Engineer: The target is a DndE family protein from Erysipelotrichales: MVQRIKISNKATDYLDKMQNKLHLSSKAAILRICISLSLNDSTLLNGTFLYDNNNGFDISLDTLFGDYSVFFEGLIKNHYKKEMTDKEYVEQVIGHIERGIVILYGEFATTNTTHELIKRLVDDYR

The starting binder is a nanobody: QVQLQESGGGLVQAGGSLRLSCAASERIDSLGAIGWFRQGPGKEREFAAAILIFFDFTYYADSVKGRFTISRDNDKNTVYLQMNSLKPDDTAVYYCAALRSGRLSLLVNPSGYDYWGQGTQVTVSS

Co-folded model of the target and the binder:
């Protein structure tokens, strides 16, 4: 069974703005960066980011992760150091997107190219 | 265990071009990033360029941006570094390296990379 996720309307707006300004061909790639940024934060997600009543952008986990699904699943589960149900895993994926897209959009606001954005992220998280 | 093999180094006049290749022993889409580092005479190993496999981006050191282009061929498990407008300061041993995790915080740090090639010499004459 292929699982799907939806993100918030606000996250969808950020995603669309970043994709359009940076001329990116893949929303999934942006969302993977968001998850990676969120997992750099050692704190676990709070309830604000685990809200599952979202009506925005819809994507399957297969499309989101592509060939990297085993890696991202391992990354998320190791971050919490415990077993997760499939429902808990999906909730964590959504939550890490929601937290990470706020981080990424914050860096995006002062950049004009993808290279500038990546440089900002590399410099800020050394 | 990933094994990496560089090729394509040599002697070239200033203003000339070379293309380096990095052949990997496994599928490159199972690696988070592949980077090129270089070590000039009497210098420390420094970051030149990377392809961020998990995120579909390329990233360059300021000293090579606009002159070097990194690309990949998944069917050949090979990453390429096209080096144009070469300068004597580009003289170095060029190393290919793989970062399995793809973590942005480690992208430019040679000590963060998991696997390394043996290097290929590039010499740019005046």
């Amino acid at each position: 069974m292929v699982q799907r996720i939806k993100i918030s309307n606000k996250a969808t707006d950020y995603l669309d703005k970043m994709q359009n300004k940076l001329h990116l061909s893949s929303k999934a790639a942006i969302l993977r960066i968001c998850i990676s940024l969120s997992l750099n934060d050692s704190t676990l997600l709070n309830g604000t980011f685990l809200y599952d009543n979202n009506n925005g952008f819809d994507i399957s986990l297969d499309t989101l992760f592509g060939d990297y699904s085993v890696f991202f699943e391992g990354l998320i589960k190791n971050h919490y150091k415990k077993e997760m149900t499939d429902k808990e895993y999906v909730e964590q994926v959504i939550g890490h997107i929601e937290r990470g897209i706020v981080i990424l959009y914050g860096e995006f606001a002062t950049t004009n190219t993808t290279h500038e954005l990546i440089k900002r992220l590399v410099d800020d998280y050394r | 265990q990933v094994q990496l093999q560089e090729s394509g180094g040599g002697l070239v006049q200033a203003g000339g071009s070379l293309r380096l290749s990095c052949a990997a022993s496994e599928r490159i889409d199972s690696l988070g990033a592949i980077g090129w580092f270089r070590q000039g005479p009497g210098k420390e190993r420094e970051f030149a360029a990377a392809i961020l496999i998990f995120f579909d981006f390329t990233y360059y050191a300021d000293s090579v941006k606009g002159r070097f282009t990194i690309s990949r061929d998944n069917d050949k498990n090979t990453v390429y570094l096209q080096m144009n407008s070469l300068k004597p300061d580009d003289t170095a041993v060029y190393y290919c390296a793989a970062l399995r995790s793809g973590r942005l915080s480690l992208l430019v740090n040679p000590s963060g990379y998991d696997y390394w090639g043996q290097g290929t010499q590039v010499t740019v004459s005046s």

How does it sit on the target?

Analyst: Every structure here is computed, and every binding verdict comes from assessing those structures, with nothing measured. Residues are numbered sequentially along each chain, not by an antibody scheme.

The binder's CDR2 supplies much of the interface. Its I53 and F54 lie against target Y68, F55 and F57 against target I33, and Y59 along the target helix bearing H115 and I118. Binder D56 and D62 form salt bridges with target R32 and K119, respectively. CDR3 reaches target N40, L121 and V122, while CDR1 lies near target D67.

Engineer: Is the candidate with binder edits F54E and L107T predicted to bind worse?

Analyst: Yes, worse. Binder F54 rests against target Y68 and F71, while L107 only grazes target V122. The candidate cannot be placed reliably, so its new contacts are unknown. Putting a carboxylate where a ring meets other rings is a plausible cost, though the edits are not separated. Neither is kept.

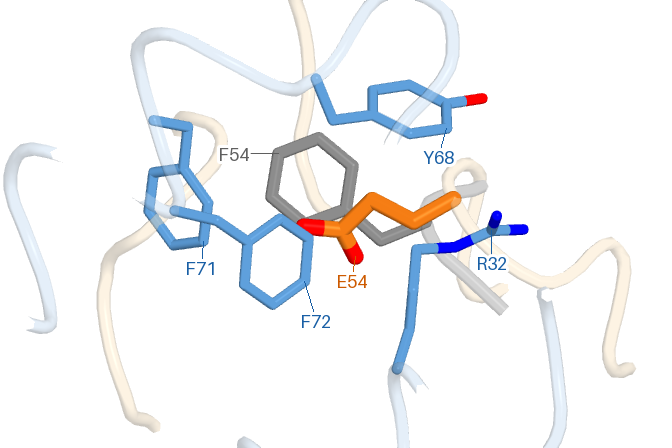
F54E, laid onto the earlier pose near target R32, Y68, F71 and F72, with the old side chain gray, the new one orange and target residues blue. Here and below, any dashes link polar atoms that lie close in one sampled model; the text goes by what most predictions agree on, which may be fewer bonds.

Engineer: Give a predicted verdict on S105D with V108Q: tighter, looser or the same?

Analyst: Looser, as modelled. In CDR3, S105 brushes target Y125 and V108 sits against target V122. No dependable pose emerges afterwards, so either the added charge or the longer polar side chain could be responsible. The starting design stays.

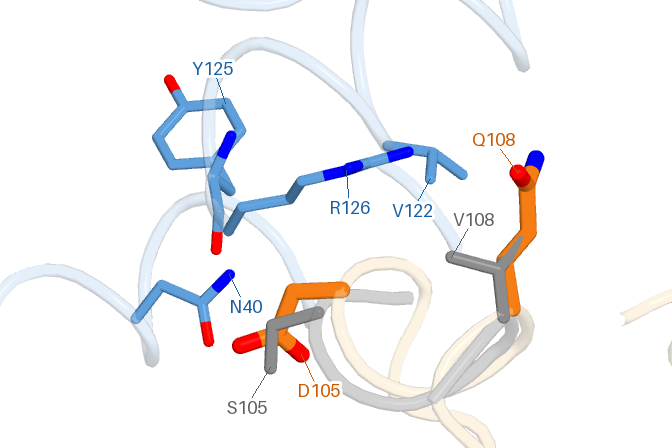
S105D and V108Q, laid onto the earlier pose near target N40, V122, Y125 and R126.

Engineer: Does predicted binding survive F55M and R103G intact?

Analyst: No, it is expected to weaken. Binder F55 lies across target R32, I33 and S36, and binder R103 hydrogen-bonds to target N40. The edits remove both the ring and the arginine side chain, and the resulting pose is too uncertain to show which matters. Both are dropped.

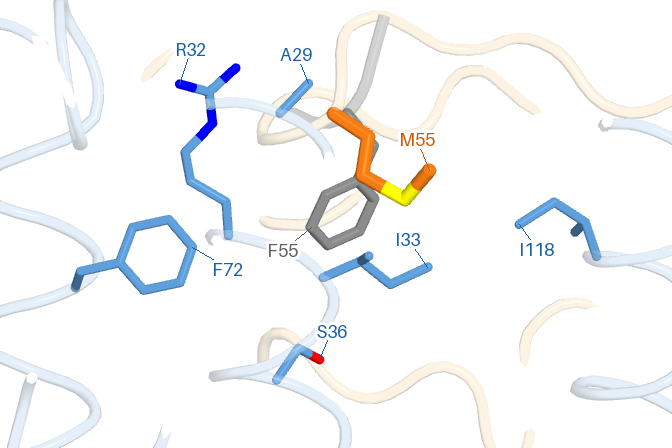
F55M among target A29, R32, I33, S36, F72 and I118.

Engineer: After R27H and F57N, how well is it expected to bind?

Analyst: Probably less well than before, so neither edit stays. R27 in CDR1 has no consistent target partner, but binder F57 nestles among target L24, I33, T114 and I118. A small amide would likely cover that mostly nonpolar patch poorly, although there is no trustworthy new pose to confirm it.

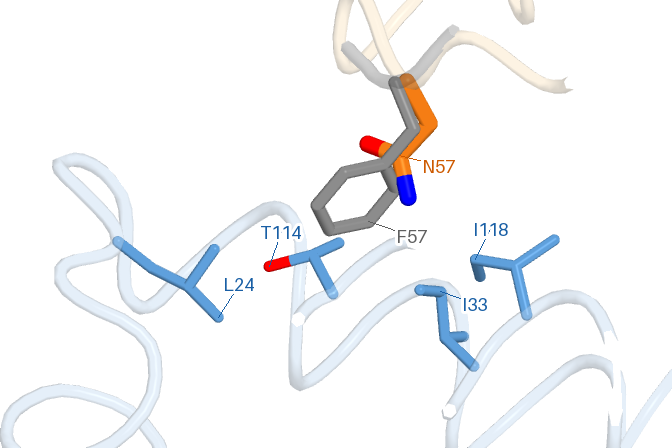
F57N, laid onto the earlier pose near target L24, I33, T114 and I118.

Engineer: Is the D29S candidate predicted to bind worse than the best design so far?

Analyst: No, it is predicted to bind better. D29 in CDR1 holds a negative charge close to target D67, which is also negative. The neutral serine settles against that same aspartate, suggesting relief from repulsion. D29S is carried forward.

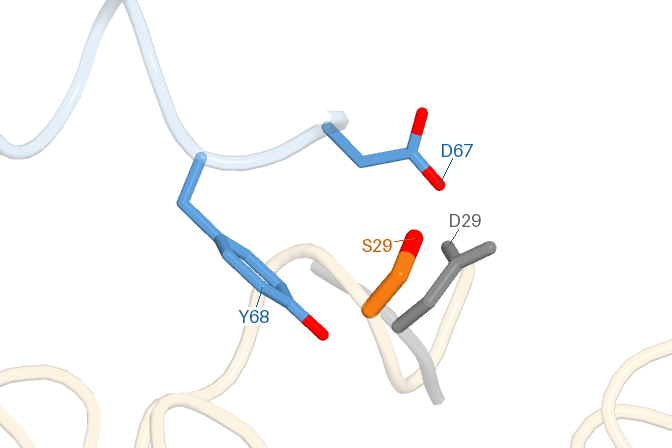
D29S beside target D67 and Y68.

Engineer: Is adding R103N and S105G going to make predicted binding worse?

Analyst: No, better, and both edits are kept. With D29S in place, binder R103 only skims target N40, as does the new asparagine. Binder S105 leans on target Y125, whereas glycine makes just glancing contact with Y125 and R126. These contacts do not explain the gain, and neither edit can take sole credit.

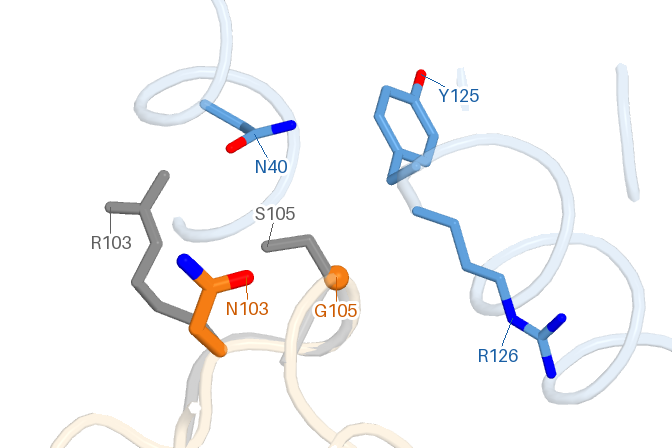
S105G and R103N near target N40, Y125 and R126.

Engineer: What is the verdict on S29E with L107V: tighter, looser or the same?

Analyst: Much looser, by prediction. Binder S29 now lightly touches target D67 and Y68, and glutamate presses a like charge against D67. Binder L107 now rests on target V122, which the shorter valine hardly reaches. Repulsion and lost packing may both contribute, and neither edit is kept.

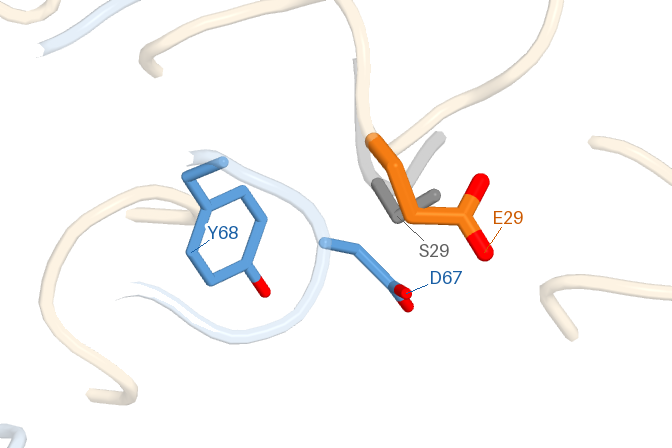
S29E beside target D67 and Y68.

Engineer: Does binding survive S29G with L107V intact?

Analyst: No, it is predicted to weaken sharply. Glycine keeps the serine's faint contacts with target D67 and Y68, while the valine has no lasting contact with target V122. With no charge added, suspicion falls on losing the leucine's reach, though glycine could also loosen CDR1. Both are discarded.

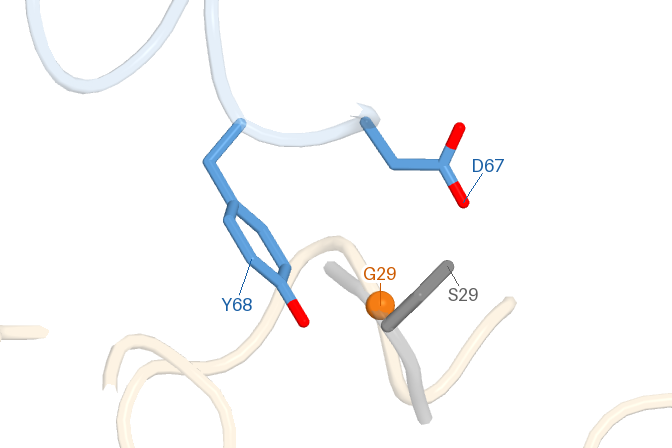
S29G beside target D67 and Y68.

Engineer: After G105E alone, how well does the nanobody bind?

Analyst: Far less well, according to the prediction. Binder G105 sits at the fringe of target Y125 and R126, and the glutamate candidate has no reliable placement. This CDR3 position seems to tolerate an acid poorly despite the nearby arginine, which also fits the candidate containing S105D. Glycine stays.

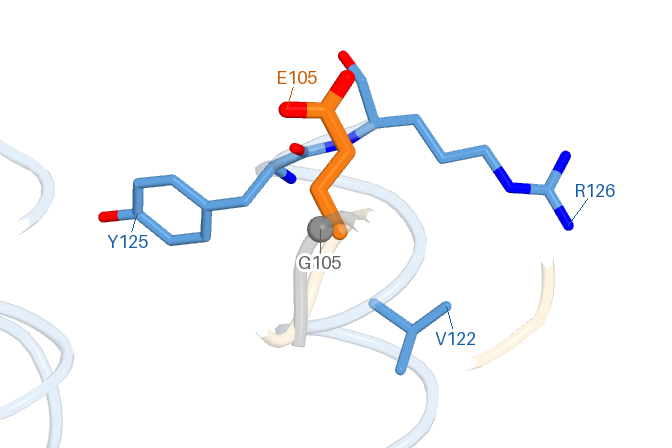
G105E, laid onto the earlier pose near target V122, Y125 and R126.

Engineer: Is the candidate with F55Q and Y59L worse at binding than the best design so far?

Analyst: Yes, it is computed to be far worse. Binder F55 covers target R32, I33 and S36, and binder Y59 spans target H115, I118, K119 and V122. Removing both rings may cost packing on both helices, but the new arrangement is unresolved. Neither edit is retained.

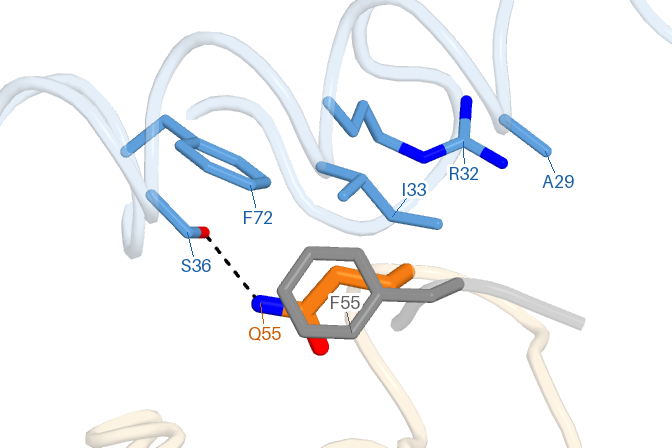
F55Q among target A29, R32, I33, S36 and F72.

Engineer: Is the F54Y candidate going to bind the target worse?

Analyst: Yes, much worse in the prediction. Binder F54 makes a backbone hydrogen bond with target R32 and fits against target Y68 and F71. Tyrosine adds only a hydroxyl, yet no convincing pose remains. The site may lack room or a hydrogen-bond partner for a polar group, consistent with the candidate containing F54E. Phenylalanine stays.

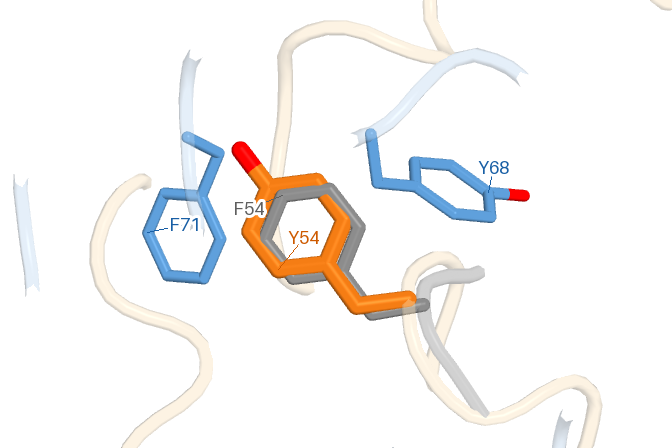
F54Y beside target Y68 and F71.

Engineer: Tighter, looser or the same for S29D with G105S?

Analyst: Far looser, as computed, so both are set aside. These edits restore starting residues: serine again leans on target Y125, and aspartate again brings its charge near target D67. Renewed repulsion fits the isolated D29S result, though the serine may share the blame.

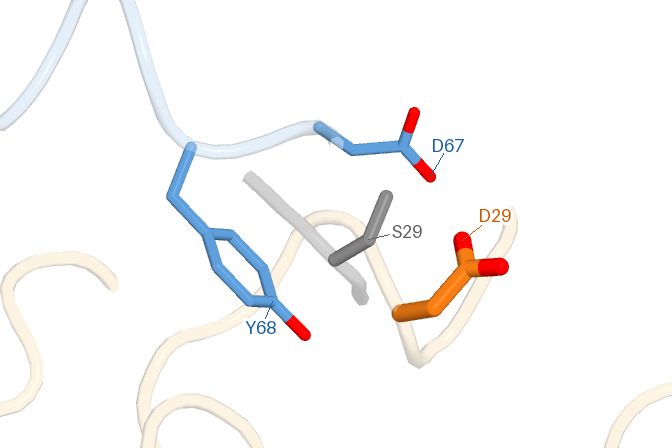
S29D beside target D67 and Y68.

Engineer: Does binding come through S29N and G105F intact?

Analyst: Yes, it is predicted to be about the same. Where the old residues make only light contact, binder N29 hydrogen-bonds to target D67 and meets Y68, and binder F105 lies against target L37, N40 and Y125. Binder D62 also gains a salt bridge to target K119.

However, binder F57 loses its packing with target I118, and binder L104 with target L121. The gains and losses may cancel, so new local contacts need not improve the whole interface. The best design so far keeps S29 and G105.

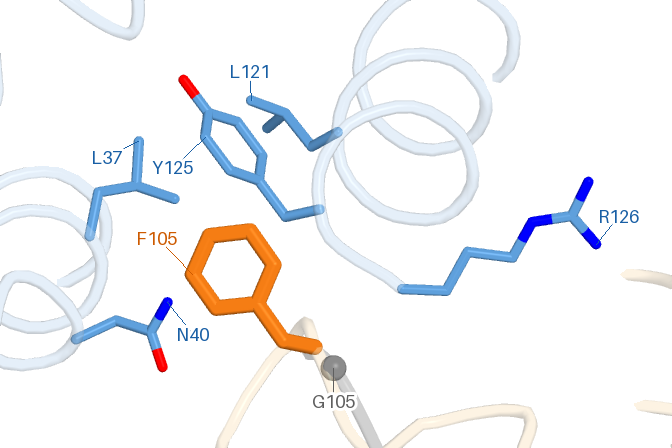
G105F among target L37, N40, L121, Y125 and R126.

Engineer: After S29F and F57D, how well is it expected to bind?

Analyst: Probably far less well, and neither edit is kept. A bulky ring replaces the serine near target D67 and Y68, and a charge replaces the ring among target L24, I33, T114 and I118. The pose is uncertain, but losing that hydrophobic packing would fit the candidate containing F57N too.

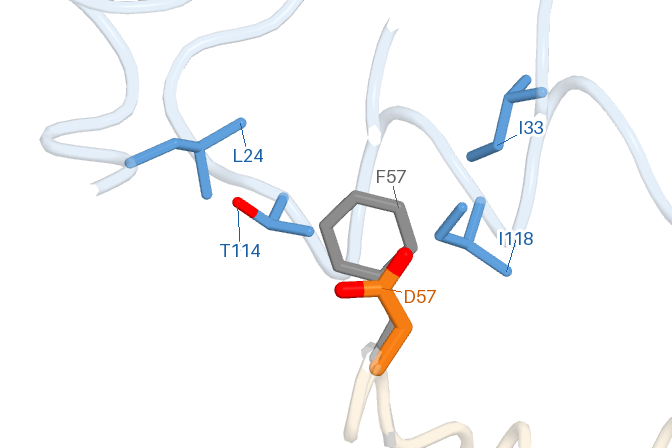
F57D, laid onto the earlier pose near target L24, I33, T114 and I118.

Engineer: Does the candidate with S29H and S101L bind worse than the best design so far?

Analyst: Yes, far worse as modelled. Binder S29 only grazes target D67 and Y68, and S101 in CDR3 only grazes target F71. The candidate has no dependable pose, and those slight contacts leave the loss unexplained. Both serines stay.

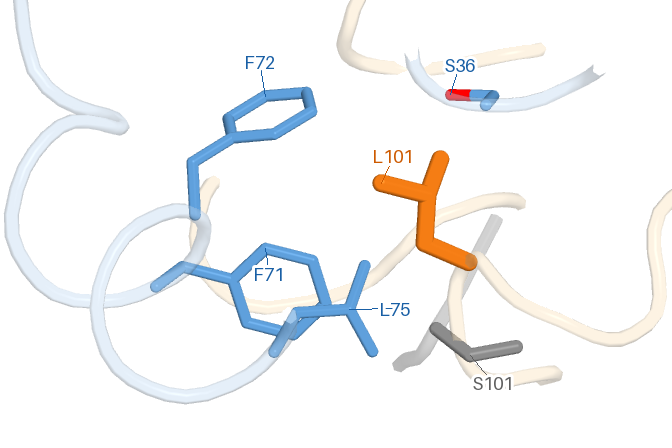
S101L near target S36, F71, F72 and L75.

Engineer: Is the candidate with I53L and F55T going to bind worse?

Analyst: No, it is predicted to bind better, and both edits are carried forward. Binder L53 keeps the backbone hydrogen bond to target Y68 but gives up the isoleucine's packing there. Binder T55 meets target A29 and I33, where phenylalanine covers R32, I33 and S36.

Meanwhile, binder F54 gains packing against target R32 and I33, and binder S29 against target Y68, although binder D56 loses its salt bridge to target R32. A short, branched residue at 55 may let F54 settle in as the longer methionine and glutamine might not, but each of those substitutions comes with a second edit.

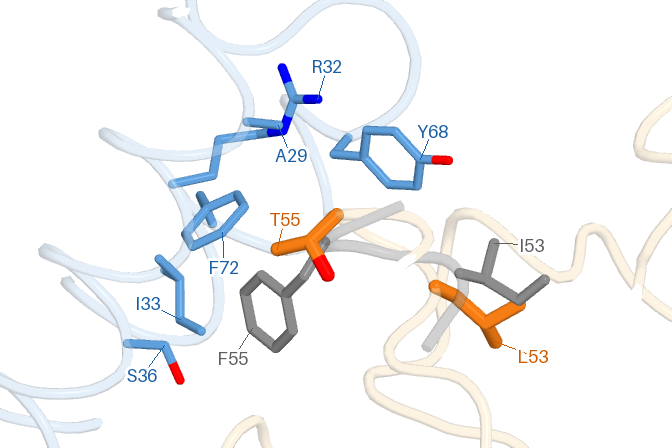
F55T and I53L among target A29, R32, I33, S36, Y68 and F72.

Engineer: Give a verdict on S30T with V108S: tighter, looser or the same?

Analyst: Tighter, by prediction, and both are kept. Position 30 in CDR1 just brushes target F71 with either side chain. Binder V108 rests on target V122, whereas serine only skims V122 and R126, and binder Y59 gains packing against V122. A smaller residue at 108 may make room for the tyrosine where glutamine would not, but its effect cannot be separated from that of S30T.

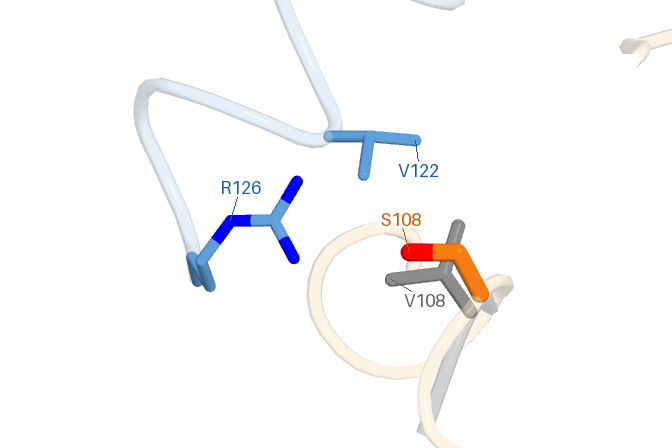
V108S beside target V122 and R126.

Engineer: Which design comes out best overall?

Analyst: The one carrying D29S, S30T, I53L, F55T, R103N, S105G and V108S. It is predicted to bind far better than the start, with a confidently modelled interface. Its sequence is: QVQLQESGGGLVQAGGSLRLSCAASERISTLGAIGWFRQGPGKEREFAAAILLFTDFTYYADSVKGRFTISRDNDKNTVYLQMNSLKPDDTAVYYCAALRSGNLGLLSNPSGYDYWGQGTQVTVSS

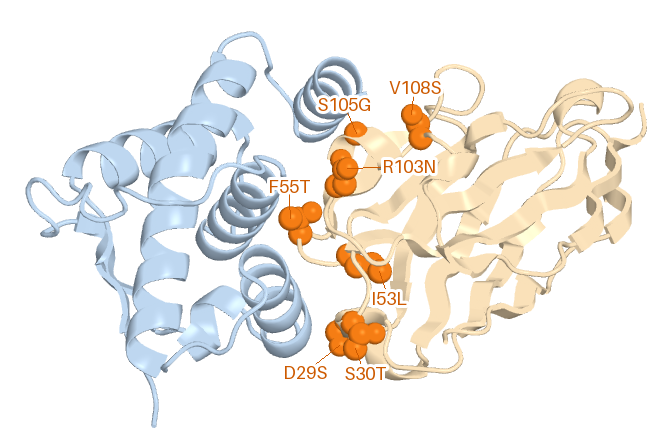
The whole final complex, with the target pale blue, the binder pale orange and side chains that differ from the start as orange spheres.

Engineer: What does this target want from a binder?

Analyst: The predictions favor an aromatic core in CDR2. Binder F54 sits between the target's R32, I33 and S36 and its rings Y68, F71 and F72. Binder F57 covers the patch around target L24 and I118, and binder Y59 follows the target helix from H115 to V122. Leucines extend this nonpolar surface, with L52 on target I33, L104 on target I33, L37 and L121, and L107 on target V122. Backbone hydrogen bonds link binder L53, F54, Y60 and G102 to target Y68, R32, H115 and S36, respectively.

Around that core, they favor compact, neutral binder residues: serine at 29 and, on evidence from paired edits, threonine at 55, asparagine at 103, glycine at 105 and serine at 108. Phenylalanine at 105 is also tolerated alongside N29.

They argue most directly against an acid at binder position 29 or 105, and against even an added hydroxyl on F54. Less directly, they disfavor a polar replacement for F57 or a shorter side chain at L107.